The target was a PIN domain-containing protein from Brevundimonas.

Target sequence: MVKTVTVDASAATSWLFPSQATKAADAFLTSREPRRLIAPSVFAWEVGNQILRRARHGRLPLSIMLQDLRILEVDILPPPSGEAVLTSIETALASGLSLFDNAYLQLCAAERAALASRDADLLHAAHLAGVETFDLRDPSS

Starting nanobody, numbered sequentially along its chain: QVQLQESGGGLVQAGGSLRLSCAASGSNISNGRVGWYRQAPGKQREFVAISTDRYTLYAGSVKGRFTISRDNAKNTVYLQMNSLEPEDTAVYYCNVLVGFTEYWGQGTQVTVSA

This is the structural model for those sequences.
């Protein structure tokens, strides 16, 4: 059975940008367990903006960063309707989440997916919501 | 300037094996990102395998059957292809990133007959 895992921008940037690499993120990516990686539509904007900044600074060629992102095979799911986003404001308010954090966790619930991330606040919110997590941060010594 | 020369392609029966080689000249590729891509007739070029100093990844369609490796003493990248299927028929291209510059070989034909 293939496990579905939601990834966020912090996970993707660990793989795309050597300066943000972690051993935990690399181990997750190279795991022998079959996994389907998914993300909400906001992921494309968040990762795209990070790629754009790196391309402007000339550290890595744009074509390489786009190629590497495609190699990850993250299934970026269709955006919710604008009405669905507005409806989710009450849920986000009640739980103390940003709308962006809420989008990731709602996708986890809808797809029965775990969350892989390096974002401490998102990992904490996932834990409180009962979502299985893969913490991609390197352990503190 | 890096120049890449692929070899090892050819005709093979389904279930067979081939080893592709990509000899690099002009610069050392030992610290580079190396990879293999393929393009079947009428299709877009697709990812097969990459290897960096951090990890190695394979396309799902070849995982478990293909192995990328390198021999730094020979400045050469390899693709070992086992359990070949007719769907593996394509021109295979070697790709290397050295520093911030990407290089491509001219390709080698692999044909897998039923």

Every structure and binding outcome here came from computation, and none was measured.

The first mutant carried R54L in CDR2, and its computed binding fell far below that of the starting design, the initial running best. The binder's R54 had formed a salt bridge with target D26, hydrogen-bonded to the backbone of target S14, and rested against target A21 and D26. A leucine side chain has neither charge nor hydrogen-bond donors, which probably explained why the mutant could not be placed reliably on the target.

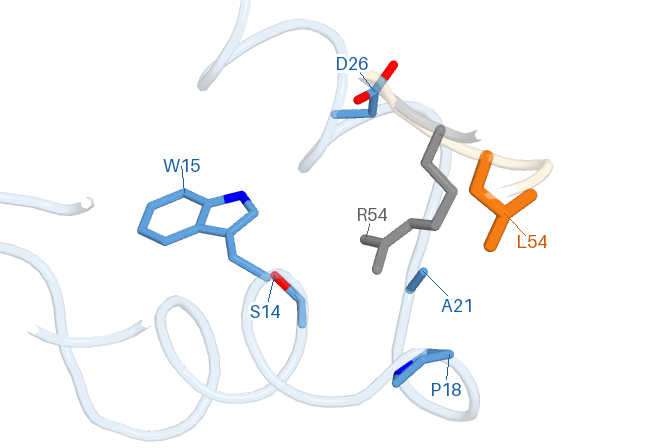
R54L beside target S14, W15, P18, A21 and D26, with the old side chain in gray, the new one in orange and the target's residues in blue. In every panel, a dashed line is a polar contact in that particular model; the description keeps to bonds found in a majority of the models.

L57G in CDR2, together with F100I in CDR3, was predicted to weaken binding greatly. The binder's L57 had lain against target L29, and its F100 against target R59 and L60. Glycine removed one hydrophobic side chain and isoleucine reshaped the other. No dependable complex emerged, and the two effects could not be separated.

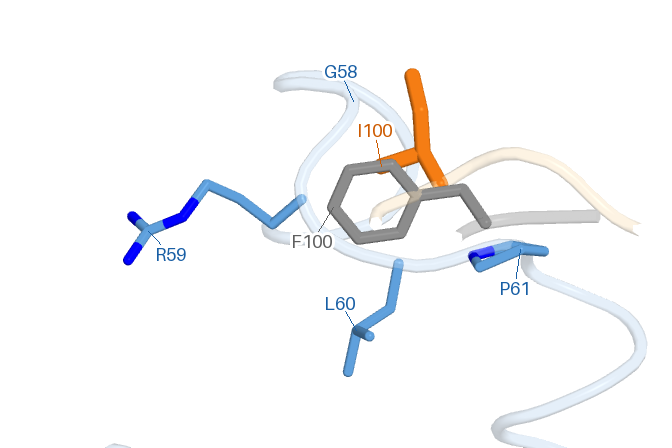
F100I with target G58, R59, L60 and P61.

With L57E alone, computed binding again went down sharply, and the binding geometry became uncertain. The replacement put a carboxylate where leucine had met target L29. Shielding a charge from water is costly without a polar partner, so this patch seemed to call for a nonpolar residue.

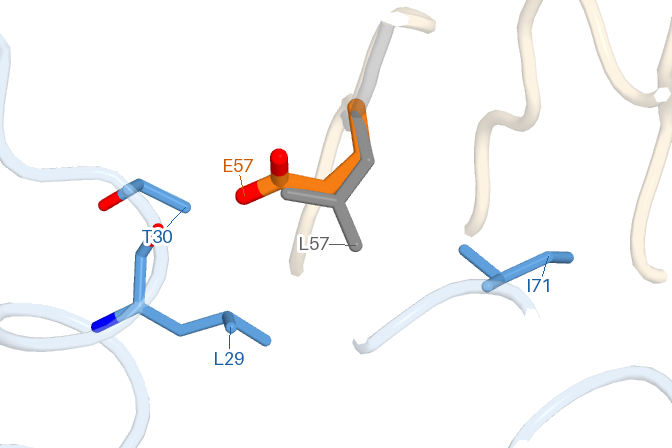
L57E, laid onto the earlier design's pose, with target L29, T30 and I71.

A mutant combining R54K with E102T in CDR3 was a much poorer predicted binder, with no trustworthy placement. Lysine kept the positive charge facing target D26, but lacked arginine's flat guanidinium group, which can donate several hydrogen bonds at once. Threonine was shorter than the glutamate that had touched target I64 and hydrogen-bonded to target Q67. Either replacement could have been responsible.

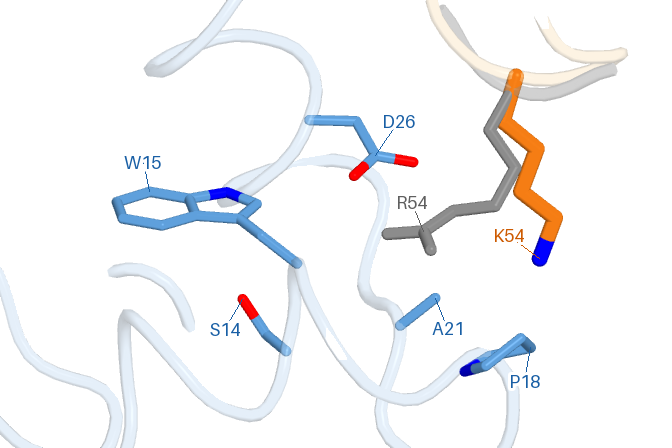
R54K, laid onto the earlier design's pose, with target S14, W15, P18, A21 and D26.

L97F and F100N, both in CDR3, raised computed binding. Binder L97 had contacted only target I64, whereas F97 reached target P61 as well. At binder position 100, the phenylalanine's contacts with target R59 and L60 gave way to an asparagine contact with P61. The pair may have fitted CDR3 better around this target proline, though neither replacement could be credited alone. Both were carried forward in the new running best.

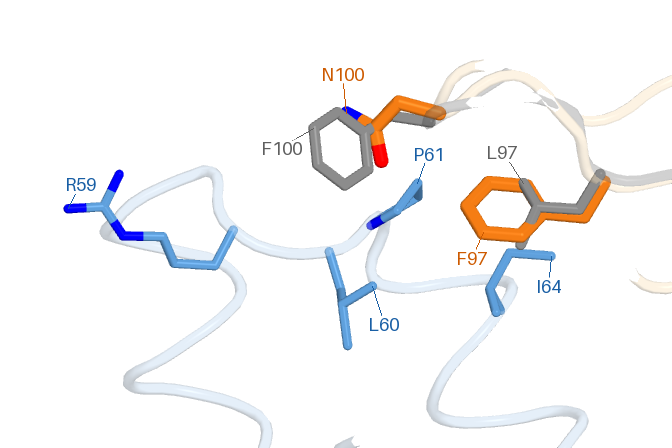
F100N and L97F with target R59, L60, P61 and I64.

Adding I50W and R54L in CDR2 produced a far poorer predicted binder that had no convincing pose. The binder's I50 had sat against target I71, where a bulky tryptophan might have been hard to accommodate. However, R54L again removed the salt bridge to target D26 and had already been damaging alone, so little could be concluded about tryptophan.

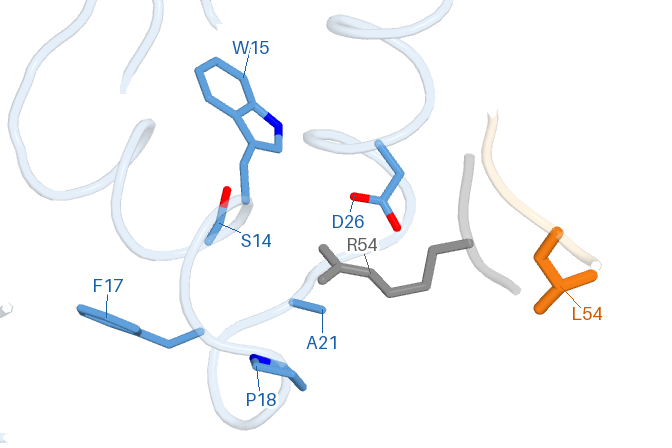
R54L, laid onto the earlier design's pose, with target S14, W15, F17, P18, A21 and D26.

V34A in CDR1 and T56I in CDR2 left computed binding about level. Binder position 34 had no consistent contact in either form, and position 56 only grazed target T30 in both. Elsewhere, binder R54 gained a hydrogen bond to the backbone of target W15 as binder Y55 lost its own, and binder N95 gained one to target Q67. Binder R54 also lost touch with target A21, and binder F97 with target P61. These shifts may have offset one another, and neither replacement was kept.

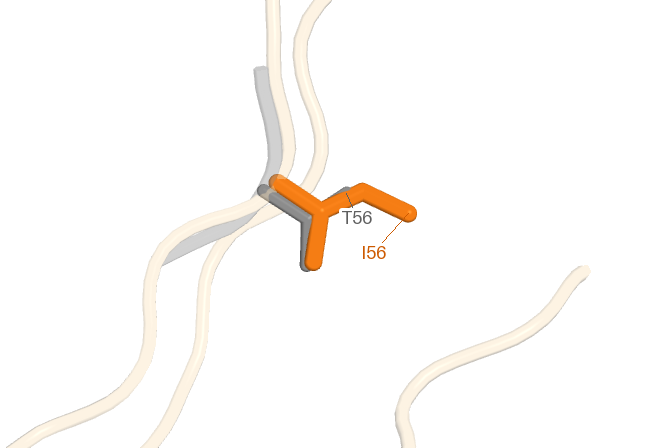
T56I, with no target residue close enough to be drawn.

The neighboring CDR2 replacements R54K and Y55K were predicted to weaken binding severely. The binder's Y55 had spread its ring across target D26, L29 and T30 while hydrogen-bonding to the backbone of target W15. A flexible lysine was an unlikely substitute for that combination of flat surface and polar tip. Since the arginine that paired with target D26 changed too, the failure to find a reliable complex could not be assigned to one position.

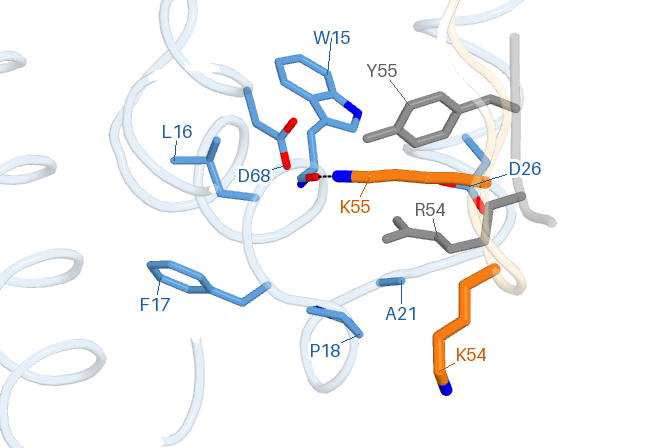
Y55K and R54K with target W15, L16, F17, P18, A21, D26 and D68.

T56I by itself made no appreciable difference to predicted binding. Like threonine, the isoleucine merely brushed target T30, so its extra hydrophobic surface apparently had little to cover. The running best stood.

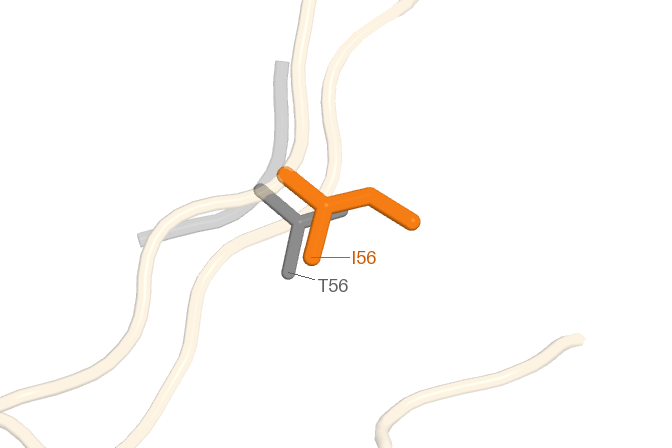
T56I, shown without target residues because none lay near enough.

Computed binding dropped steeply with R33K in CDR1 and R54K in CDR2, and the mutant's position on the target was unresolved. Binder R33 had formed a salt bridge with target D68, and binder R54 with target D26. Both replacements preserved charge, suggesting that at least one site also depended on arginine's reach or hydrogen-bonding geometry. R54K had appeared only alongside other replacements, so its own cost remained unknown.

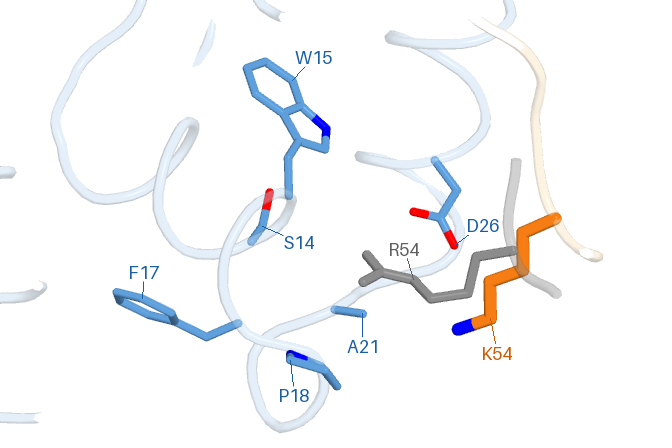
R54K with target S14, W15, F17, P18, A21 and D26.

The L57T mutant was a much poorer predicted binder. In the running best, binder L57 nestled against both L29 and I71 of the target, but threonine scarcely reached either. Being shorter and partly polar, it probably left this hydrophobic patch poorly covered.

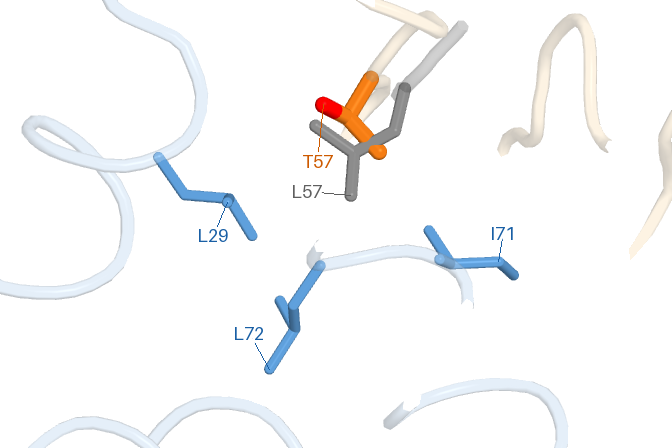
L57T with target L29, I71 and L72.

L57V lowered computed binding, though less drastically. Valine kept the contact with target L29 but lost the one with target I71, and binder Y55 no longer lay against target T30. Valine resembles threonine in shape, with a methyl group in place of the hydroxyl. Taken with the glutamate result, the comparison suggested that nonpolar character mattered here, and that leucine's extra length was needed to span both target residues.

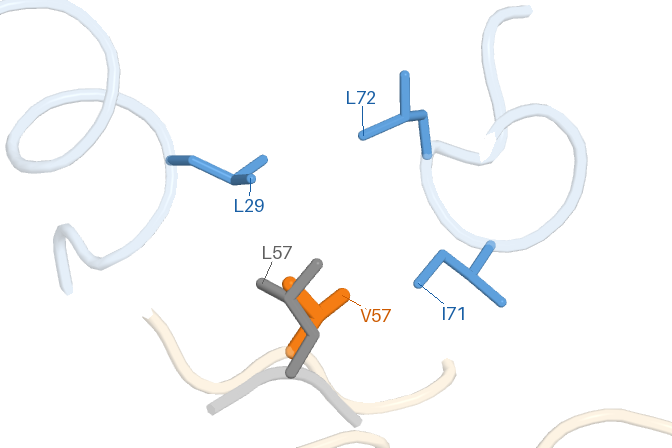
L57V with target L29, I71 and L72.

Pairing Y55I with L57V was predicted to weaken binding far below the running best, and gave no credible pose. Isoleucine could offer neither tyrosine's hydrogen bond to the backbone of target W15 nor its broad face toward target D26, L29 and T30. Because L57V alone had been milder, losing the tyrosine probably added to the damage, at least with valine nearby.

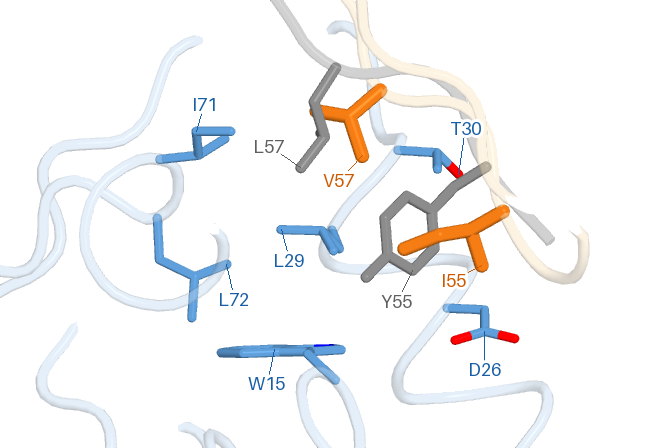
Y55I and L57V with target W15, D26, L29, T30, I71 and L72.

With F97P in CDR3, computed binding went up by a large margin. Proline touched the same target residues as phenylalanine, P61 and I64, so its own contacts did not explain the gain. Elsewhere, binder R54 added a hydrogen bond to the backbone of target W15, and binder N100 came to rest against target G58. Proline restricts backbone rotation and may have held CDR3 in a favorable shape while still offering a nonpolar ring. This mutant became the running best, retaining N100.

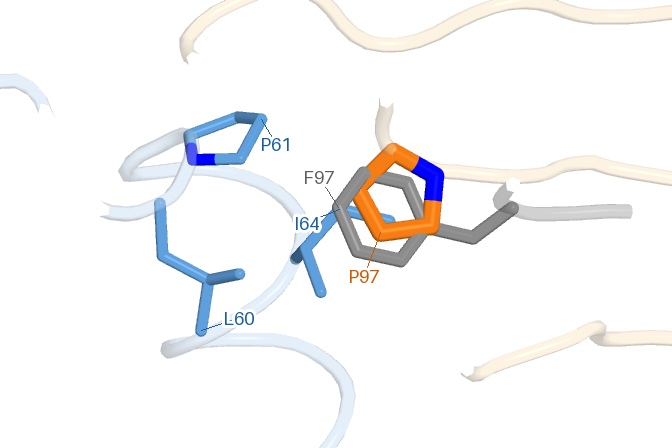
F97P with target L60, P61 and I64.

I50A in CDR2 with G99P in CDR3 made a far poorer predicted binder. Alanine hardly reached target I71, which the isoleucine had contacted firmly. Proline settled against target P61, where glycine had only skimmed target R59, L60 and P61, but binder N100 lost its contact with target G58 and binder E102 its contact with target I64. The cause could have been a gap beside I71, a distorted CDR3, or both.

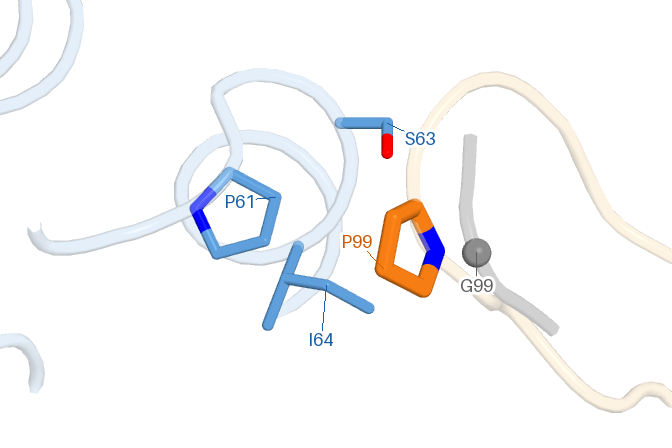
G99P, with the old binder laid onto the new pose, beside target P61, S63 and I64.

Predicted binding was essentially unchanged by N100G. The asparagine's contact with target G58 gave way to glancing contacts along the target loop from G58 to P61, while binder R33 gained packing against target D68. The asparagine side chain therefore seemed to contribute little in this setting, and the replacement was not carried forward.

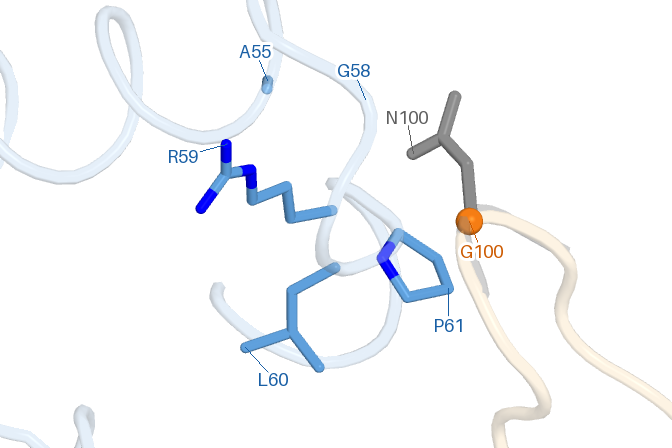
N100G with target A55, G58, R59, L60 and P61.

G99S likewise held computed binding about steady. Glycine had only brushed target R59, L60 and P61, and serine did the same while also grazing target G58. A small side chain apparently fitted at this edge of the interface without adding anything useful, so glycine stayed.

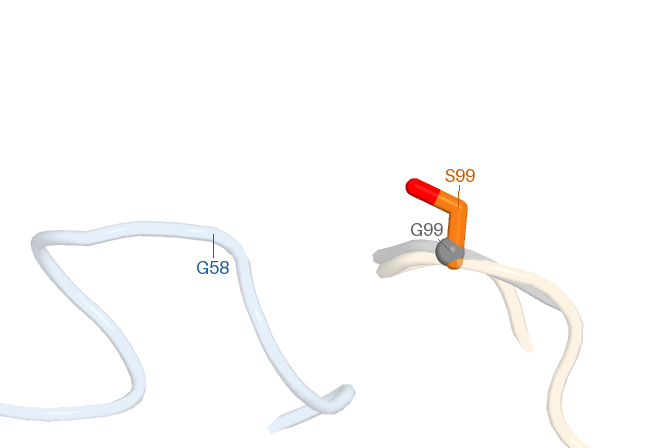
G99S with target G58.

The best design overall was the F97P mutant, which differed from the start by L97P and F100N. It was a far better predicted binder than the starting design, and its interface was modelled with confidence.

Final sequence: QVQLQESGGGLVQAGGSLRLSCAASGSNISNGRVGWYRQAPGKQREFVAISTDRYTLYAGSVKGRFTISRDNAKNTVYLQMNSLEPEDTAVYYCNVPVGNTEYWGQGTQVTVSA

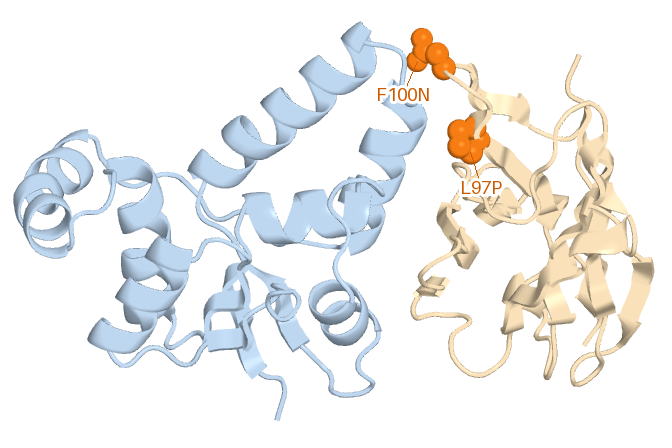
The whole final complex, with the target in pale blue, the binder in pale orange and the side chains that differ from the start as orange spheres.

For this target, the predictions favored keeping the CDR2 contacts intact. Binder position 54 was best served by arginine, which paired with target D26 and hydrogen-bonded to the backbone of target S14 and W15. Position 55 suited tyrosine, with a bond to the W15 backbone and a ring against target L29 and T30. Position 57 favored leucine, nonpolar and long enough to bridge target L29 and I71, while binder F47 and I50 also covered I71. Polar contacts completed the interface: binder R33 with target D68, binder Y37 with target Q67, and binder E102 with target S63 and Q67. The evidence for binder positions 33, 50, 55 and 102 came from paired replacements, and positions 37 and 47 were never varied.

The predicted gains came from CDR3, above all from proline at binder position 97, against target P61 and I64. Small residues were tolerated at binder positions 99 and 100, and replacements at 34 and 56 offered no benefit. The predictions argued against leucine at binder position 54 and against shorter, polar or charged residues at 57. More tentatively, they discouraged treating lysine as equivalent to the interface arginines, removing the tyrosine at 55, or combining a smaller residue at 50 with proline at 99.